A binder for this site on an anti-anti-sigma factor from Pseudomonadaceae faces a mixed chemical problem. Greasy leucine and isoleucine side chains lie beside both acidic and basic residues, so covering the nonpolar surface means accommodating charges of either sign. Here the binder is an antibody Fv. Every structure and every gain, loss or tie below is computed rather than measured.

Target sequence: MMAASIREGRPGELLLEGVLDHACGSALRARGHELIAGSQASTLLVDCSAVQRSTSVGLSLLLCFLRDAKAAGKSLRVRALSDELRQLAGVSGLSEILELD

Starting design: VH: EVQLVQSGAEVKKPGESLKISCKGSGYDITVNSIGWVRQMPGKGLEWMGYIHAKFDMERYSEKFKVQVTISADKSISTAYLQWSSLKASDTAMYYCARIHNGKRPKRVLDVWGQGTLVTVSS VL: DIVMTQTPLSLSVTPGQPASISCRSSQSLVNSRGGNSLHWYLQKPGQSPQLLIYEASSRASGVPDRFSGSGSGTDFTLKISRVEAEDVGVYYCMQSLRGTRTFGQGTKVEIK

Modelled complex:
Amino acid sequence: MMAASIREGRPGELLLEGVLDHACGSALRARGHELIAGSQASTLLVDCSAVQRSTSVGLSLLLCFLRDAKAAGKSLRVRALSDELRQLAGVSGLSEILELD
Amino acid sequence: EVQLVQSGAEVKKPGESLKISCKGSGYDITVNSIGWVRQMPGKGLEWMGYIHAKFDMERYSEKFKVQVTISADKSISTAYLQWSSLKASDTAMYYCARIHNGKRPKRVLDVWGQGTLVTVSS
Amino acid sequence: DIVMTQTPLSLSVTPGQPASISCRSSQSLVNSRGGNSLHWYLQKPGQSPQLLIYEASSRASGVPDRFSGSGSGTDFTLKISRVEAEDVGVYYCMQSLRGTRTFGQGTKVEIK
């Protein structure tokens, strides 16, 4: 069982990993908020390369993180989102705001 | 029929504030993002930025991010472009446009407003 | 920022003759799904811009088949096989990679 987590590796680089579903959503939201607010970097990157599976919870989390960064006067970008989530973001109208490829 | 209807032409003086509008007709603007495009007299098109009214999230091109404010009122299906202090160099035609989402075509500007001419002169 | 460069900036064309407009980007416009994030717009005199071609080569609804787009990566071309009087205006390419947008300078097409 992959425990879902978010952590700051290099300054400003947040690694999101594991299985993103309703079981982990609120804990990840809270942890991500703390990392974003506490980061010394003003430009943040959420790396999704270690996300194994995700429901729509993954997109909800990313949107919350973007709002958290904006509230903290920081910018946030997303990297390596899975094809499944990219497609879901497209049909949900989120591709633009998340700056997805 | 889907339309974007913009507010009328404006004649302003330097230092004045201005808010121009772009109202969605025949659809709800929370379905798609609305972008803004500037065209200075005799010049080409310039991307300014956009807003997604459902999520109340906006993004600006780097050139414009401190020069204008983009906002929306989803209750009346309207997006706005706003200056706190106009300059003569803000004289231009301003278009709003709907950003298409979904499968195809992606990210194109598929519906355009008629434009709002803003003239700033002393 | 992605810079978009159009050539020529102006064309004068005899009715019924072909026209060709080039658009180059400072970086590849191929998205992670292999598609080209490049679109073409026409602004006729006194009008708002209108979409002609999306994703490099697909015609928008209602656009005549004398308009065609081609190219990939950094080099793109719009062709009009036989220019008609209603084709007069300024043609713009625009990139939309990763939610950013940049227009080319525009190419003014006139009838001789």

H: and L: mark the antibody's heavy and light chains, each numbered sequentially, and residues without a prefix belong to the target. At the start, CDR-H2 covers L63, L66, L94 and I97, while CDR-H3 and the light chain meet the acidic stretch from E96 to D101. Each round mutates the template, meaning the best design so far.

## Round 1: L:98

The mutation is R to K at position L:98 in CDR-L3, where the arginine rests against D101. In the predictions, it appears to be neutral for binding.

The lysine only grazes R77, E99 and D101, suggesting that the arginine's packing is dispensable. The template is unchanged.

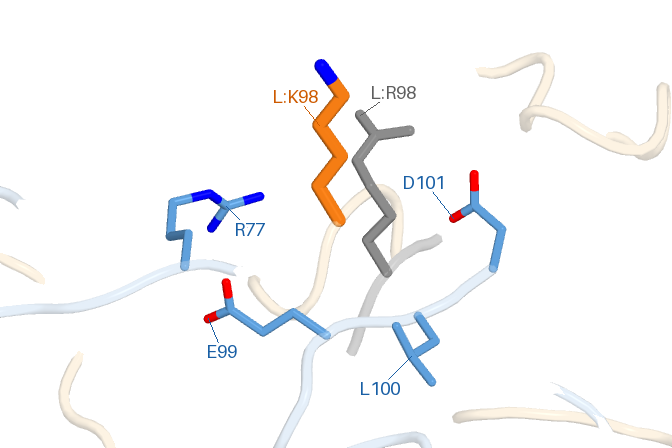
R to K at position L:98, with the old side chain gray, the new one orange, and target residues R77, E99, L100 and D101 blue. The close-ups each come from a single predicted structure, whose polar contacts are dashed; the text goes by what most predictions agree on, which may be fewer bonds.

## Round 2: L:98 and L:99

R to K at position L:98, beside D101, is paired with G to S at position L:99, where glycine brushes E96. Predicted affinity stands level with the template's.

The serine settles against E99, while the lysine has no lasting contact. One contact may simply replace another, and neither mutation is kept.

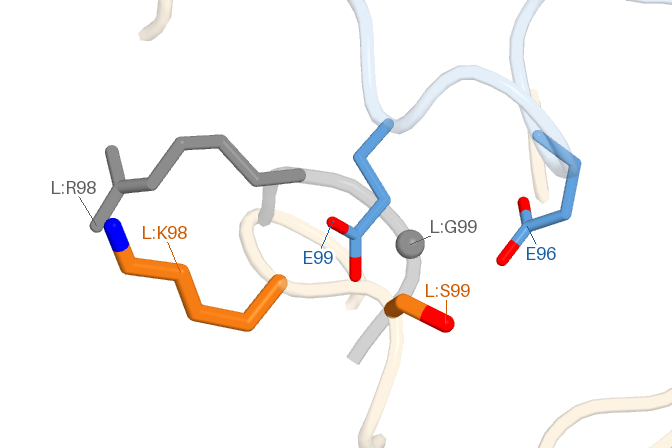
R to K at position L:98 and G to S at position L:99 near E96 and E99, with the old binder overlaid on the new pose.

## Round 3: L:98

R to S at position L:98 removes the long, charged side chain lying against D101. Modelled binding comes out about equal to the template's.

The serine hydrogen-bonds to the backbone of E99, and H:K106 and L:R33 now touch D101, perhaps compensating. The template stays.

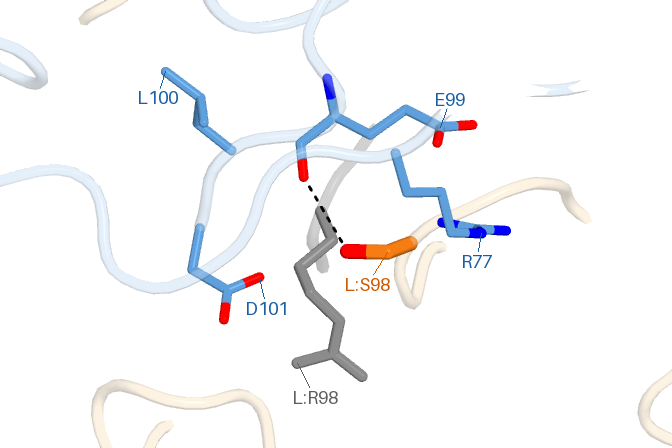
R to S at position L:98, near R77, E99 and D101.

## Round 4: H:34 and L:98

I to V at position H:34, a CDR-H1 site with no stable target contact, joins R to K at position L:98, next to D101. The pair doesn't move predicted binding.

The valine also stays out of the interface, and the lysine just skims R77 and E99. Neither is carried forward.

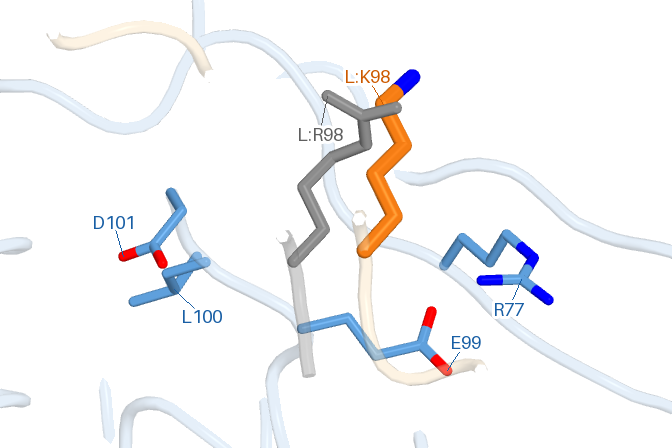
R to K at position L:98, with R77, E99 and D101.

## Round 5: L:31

N to H at position L:31 replaces a CDR-L1 asparagine that leans on D101. By the calculations, the effect on binding appears neutral.

Histidine leans on D101 too, so either side chain seems able to do this job. The template keeps asparagine.

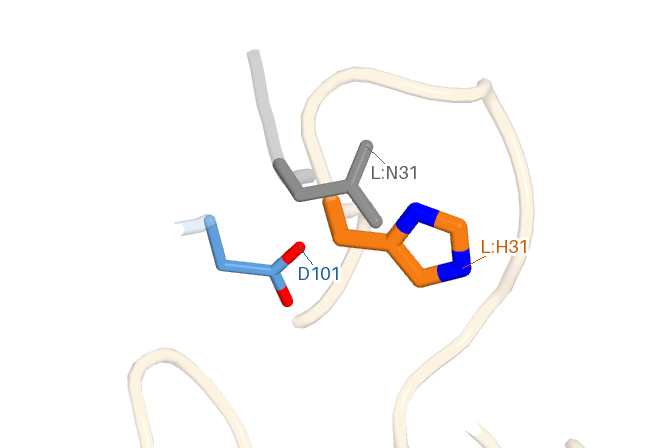
N to H at position L:31, beside D101.

## Round 6: H:52 and L:98

H to N at position H:52 in CDR-H2 accompanies R to K at position L:98. The histidine touches G93 and hydrogen-bonds to its backbone, and the arginine touches D101. Predicted affinity stands above the template's, and both mutations enter the new template.

The asparagine hardly reaches G93, the lysine makes only glancing contacts, and salt bridges from H:R107 to E96 and L:R33 to D83 disappear. These contacts don't explain the gain. Since the lysine alone is neutral, the asparagine probably matters, either by itself or in combination.

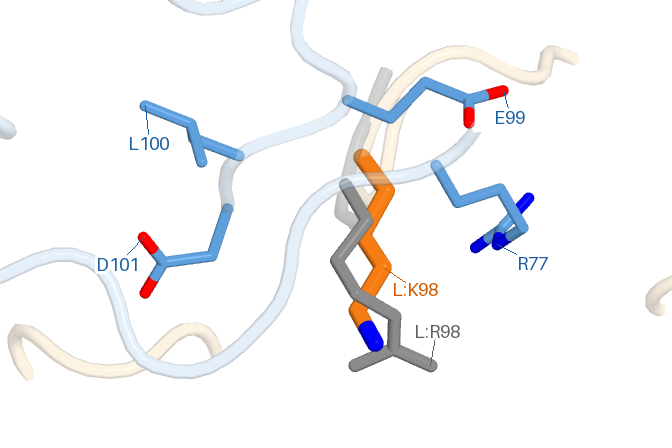
R to K at position L:98, alongside R77, E99 and D101.

## Round 7: H:57

M to L at position H:57 alters a CDR-H2 residue lying against L66 and I97. Computed binding comes out stronger than the template's, so the leucine is kept.

It retains both contacts and adds R67. A branched, less flexible side chain plausibly fits this nonpolar helical surface while giving up less freedom of motion.

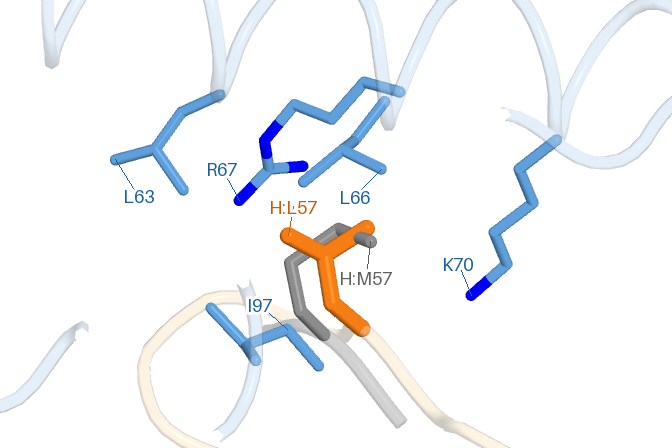
M to L at position H:57, among L63, L66, R67 and I97.

## Round 8: H:59 and L:32

R to K at position H:59 in CDR-H2 comes with S to N at position L:32 in CDR-L1. The arginine touches I97, pairs with E99 and hydrogen-bonds to the L76 and I97 backbones, while the serine grazes D101. The pair is worth a look because it impairs predicted binding.

Lysine keeps the packing and salt bridge but loses the backbone bonds, and L:N32 gains packing and a backbone hydrogen bond with D101. Losing arginine's forked hydrogen-bonding tip is a likely cause, though neither mutation is tested alone. Both are dropped.

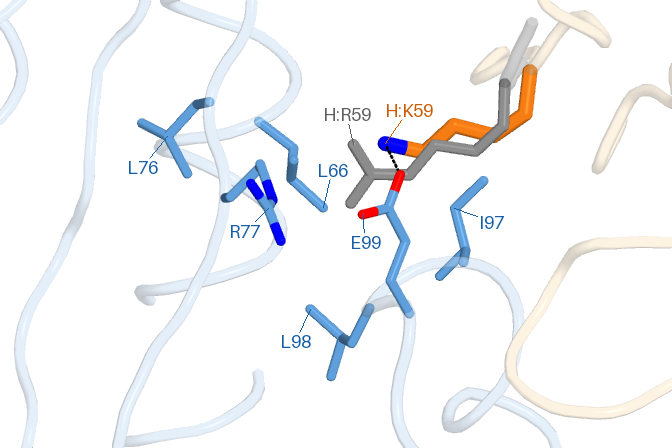
R to K at position H:59, near L76, I97 and E99.

## Round 9: H:56

D to Y at position H:56 replaces a CDR-H2 aspartate that holds K70 through a salt bridge and a backbone hydrogen bond. In the model, this appears to compromise binding.

Tyrosine makes only slight contact with K70. Losing the charge pair probably hurts, despite new polar contacts elsewhere, and the aspartate stays.

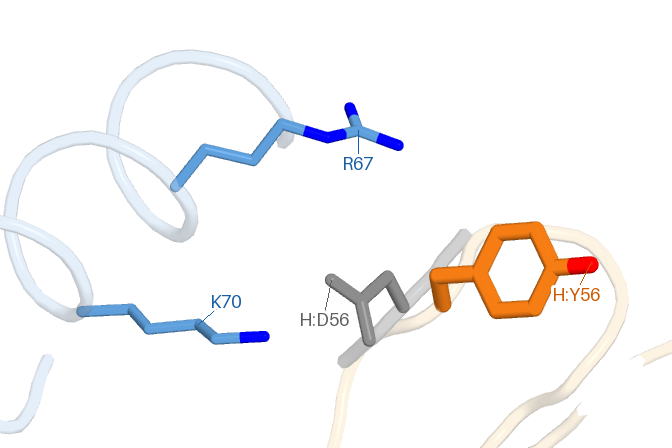
D to Y at position H:56, beside R67 and K70.

## Round 10: L:99

G to K at position L:99 adds a long, positive side chain where glycine brushes E96 and E99. Predicted affinity falls below the template's.

The lysine reaches E99 but also sits near R77, so repulsion may contribute, as may crowding. The template retains glycine.

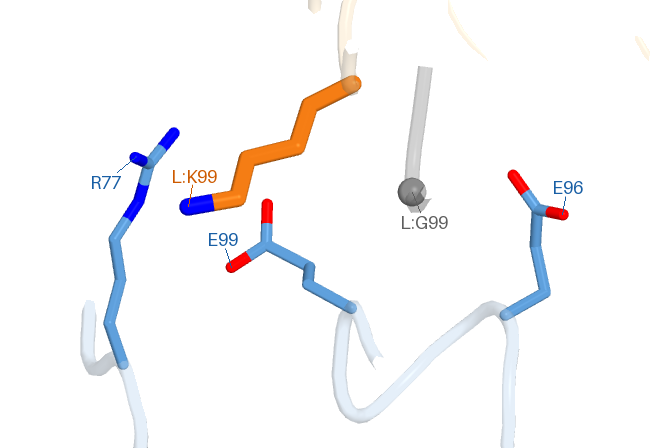
G to K at position L:99, near R77, E96 and E99.

## Round 11: L:35

G to T at position L:35 changes a CDR-L1 residue with no persistent target contact. Modelled binding comes out about the same as the template's.

Threonine doesn't engage the target either, which likely explains the tie. It is not adopted.

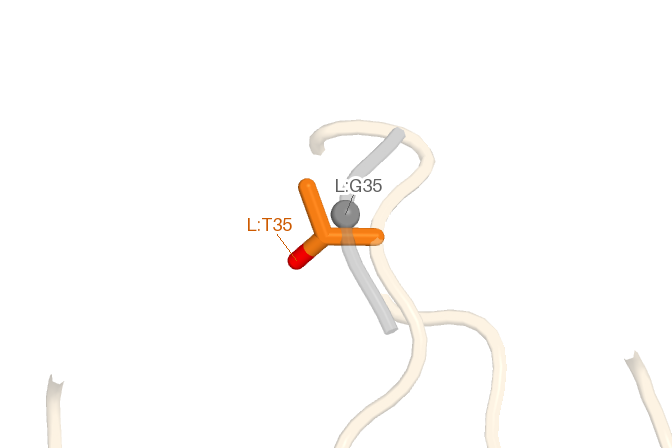
G to T at position L:35, with no target residue close enough to show.

## Round 12: H:56

D to S at position H:56 swaps the acidic partner of K70 for a small, neutral residue. This mutation is instructive because it weakens predicted binding.

Serine preserves the backbone hydrogen bond to K70 but not the salt bridge. With both a large and a small neutral replacement faring worse, the negative charge looks important. Aspartate remains.

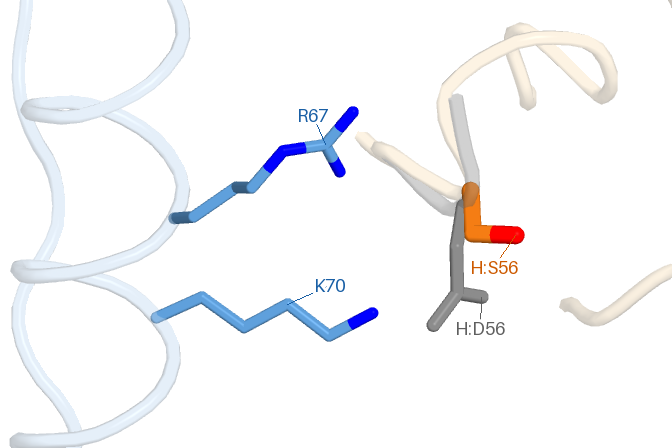
D to S at position H:56, beside R67 and K70.

## Round 13: H:57

L to F at position H:57 puts a ring where leucine meets L66, R67 and I97. According to the predictions, binding appears unchanged.

Phenylalanine keeps L66 and I97. Its neighbours gain contacts with S92 and I97, while H:Y50 loses its backbone hydrogen bonds and I97 packing. These shifts may cancel, and leucine stays.

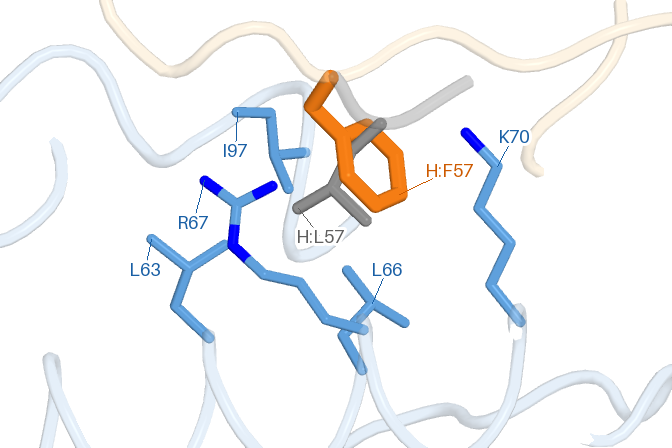
L to F at position H:57, among L66, R67 and I97.

## Round 14: H:50

Y to E at position H:50 replaces a CDR-H2 tyrosine that lies across E96 and I97 and hydrogen-bonds to their backbones. Predicted affinity stands far below the template's.

Glutamate loses those contacts and places a negative charge near E96. Lost packing and repulsion probably compound each other, and the mutation is discarded.

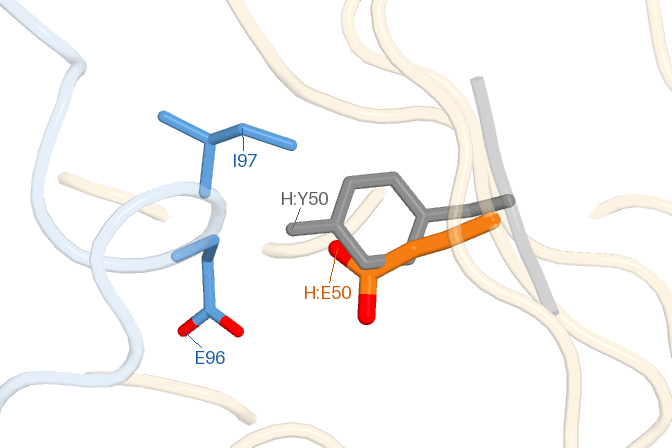
Y to E at position H:50, next to E96 and I97.

## Round 15: H:99 and L:99

I to T at position H:99 in CDR-H3 is combined with G to A at position L:99. Both old residues lightly touch E96, and the glycine also skims E99. Computed binding comes out weaker than the template's.

Threonine hydrogen-bonds to E96 and alanine rests on E99, but hydrogen bonds from H:Y50 to I97 and H:R107 to S95 vanish. The trade may be unfavorable, though neither mutation can be singled out. Neither is kept.

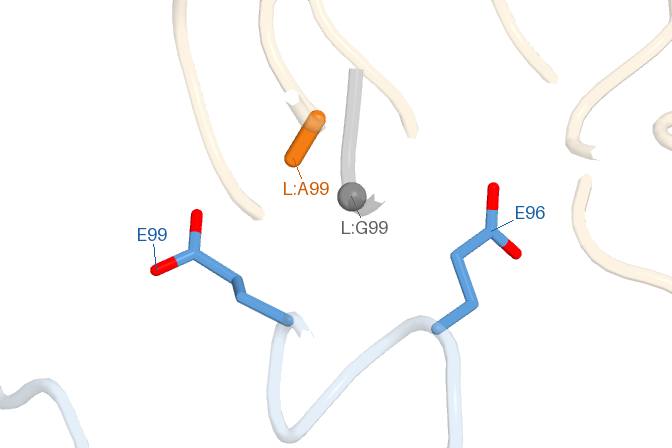
G to A at position L:99, near E96 and E99.

## Round 16: H:55 and L:99

F to Y at position H:55 in CDR-H2 comes with G to H at position L:99. The phenylalanine covers L63 and L94 and bonds to R67 through its backbone, while the glycine grazes E96 and E99. The combination deserves attention because it lowers predicted affinity.

Tyrosine preserves the old contacts, and histidine adds hydrogen bonds to E96 and the L100 backbone, but H:R107 loses contacts with S95 and E96. Bulk at L:99 may disturb that arginine, or the new hydroxyl may suit the leucines poorly. The template stands.

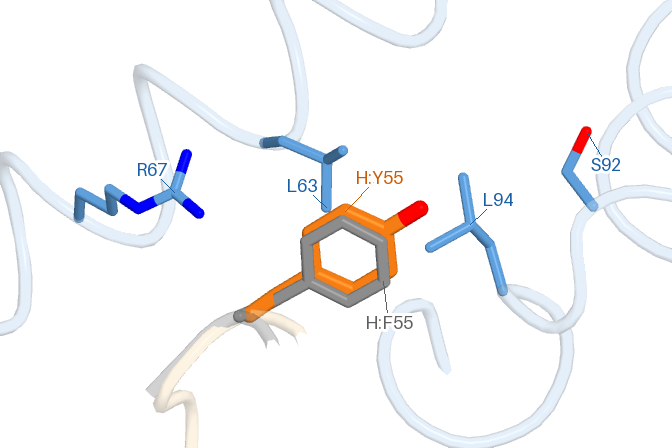
F to Y at position H:55, with L63, R67, S92 and L94.

## Round 17: L:101

R to K at position L:101 changes a CDR-L3 arginine that forms a salt bridge with E96. In the calculations, this appears to boost binding, and the lysine joins the template.

It scarcely touches E96, but H:I99 now packs there and H:R107 gains a hydrogen bond to the S95 backbone. The smaller side chain may let CDR-H3 settle more favorably.

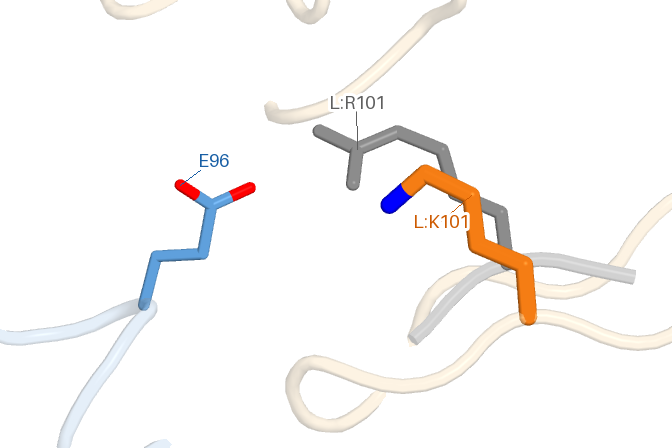
R to K at position L:101, beside E96.

## Round 18: H:58

E to D at position H:58 shortens a CDR-H2 glutamate that lies along K70 and pairs with its charge. Predicted affinity stands below the template's.

Aspartate keeps the salt bridge but loses the packing, suggesting that reach matters as well as charge. Glutamate is retained.

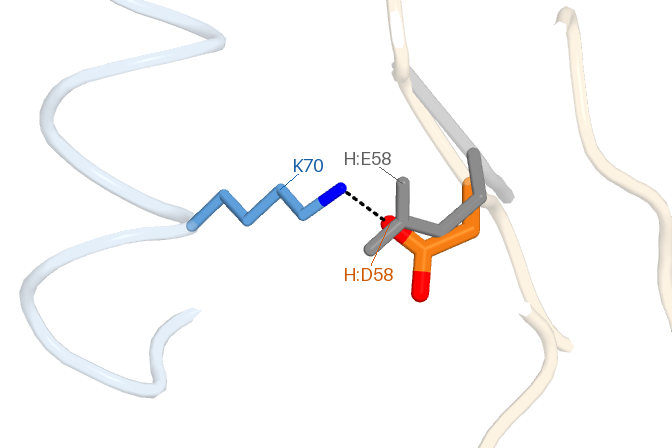
E to D at position H:58, beside K70.

## What this target wants

The best design is the template from round 17, predicted to bind far better than the start. It carries H to N at position H:52, M to L at position H:57, and R to K at positions L:98 and L:101.

Final design: VH: EVQLVQSGAEVKKPGESLKISCKGSGYDITVNSIGWVRQMPGKGLEWMGYINAKFDLERYSEKFKVQVTISADKSISTAYLQWSSLKASDTAMYYCARIHNGKRPKRVLDVWGQGTLVTVSS VL: DIVMTQTPLSLSVTPGQPASISCRSSQSLVNSRGGNSLHWYLQKPGQSPQLLIYEASSRASGVPDRFSGSGSGTDFTLKISRVEAEDVGVYYCMQSLKGTKTFGQGTKVEIK

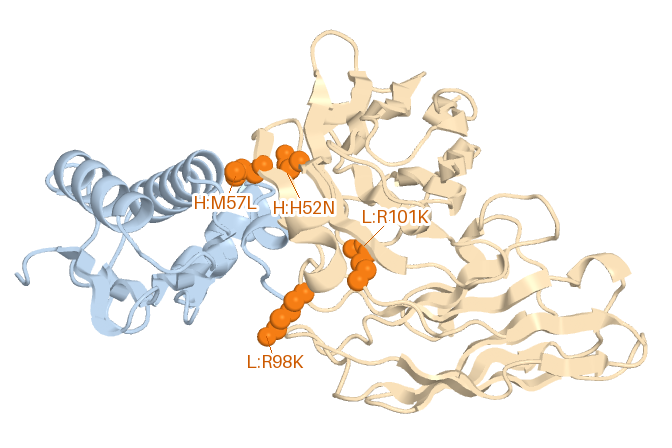
The final complex, with the target pale blue, the binder pale orange, and side chains that differ from the start as orange spheres.

The predictions favor an interface built around CDR-H2. Its nonpolar core uses H:Y50 against E96 and I97, H:F55 against L63 and L94, and H:L57 against L66 and I97. At H:57, leucine outperforms methionine, and phenylalanine does about as well as leucine.

Around that core, they favor aspartate at H:56 and the longer glutamate at H:58, both facing K70. Arginine seems preferable at H:59, where it reaches E99 and the target backbone. In CDR-H3, H:I99 and H:R107 cover the region around E96, while the light chain meets D101. Asparagine at H:52, tested only alongside L:K98, and lysine at L:101 are favored despite making less direct contact, so an extra hydrogen bond or salt bridge is no guarantee of improvement.

Above all, the predictions argue against an acid at H:50, and also against neutralizing H:56 or shortening H:58. Glycine is the safest choice at L:99, since a design with serine there only ties, and those with lysine, alanine or histidine fare worse, although only lysine is tested alone.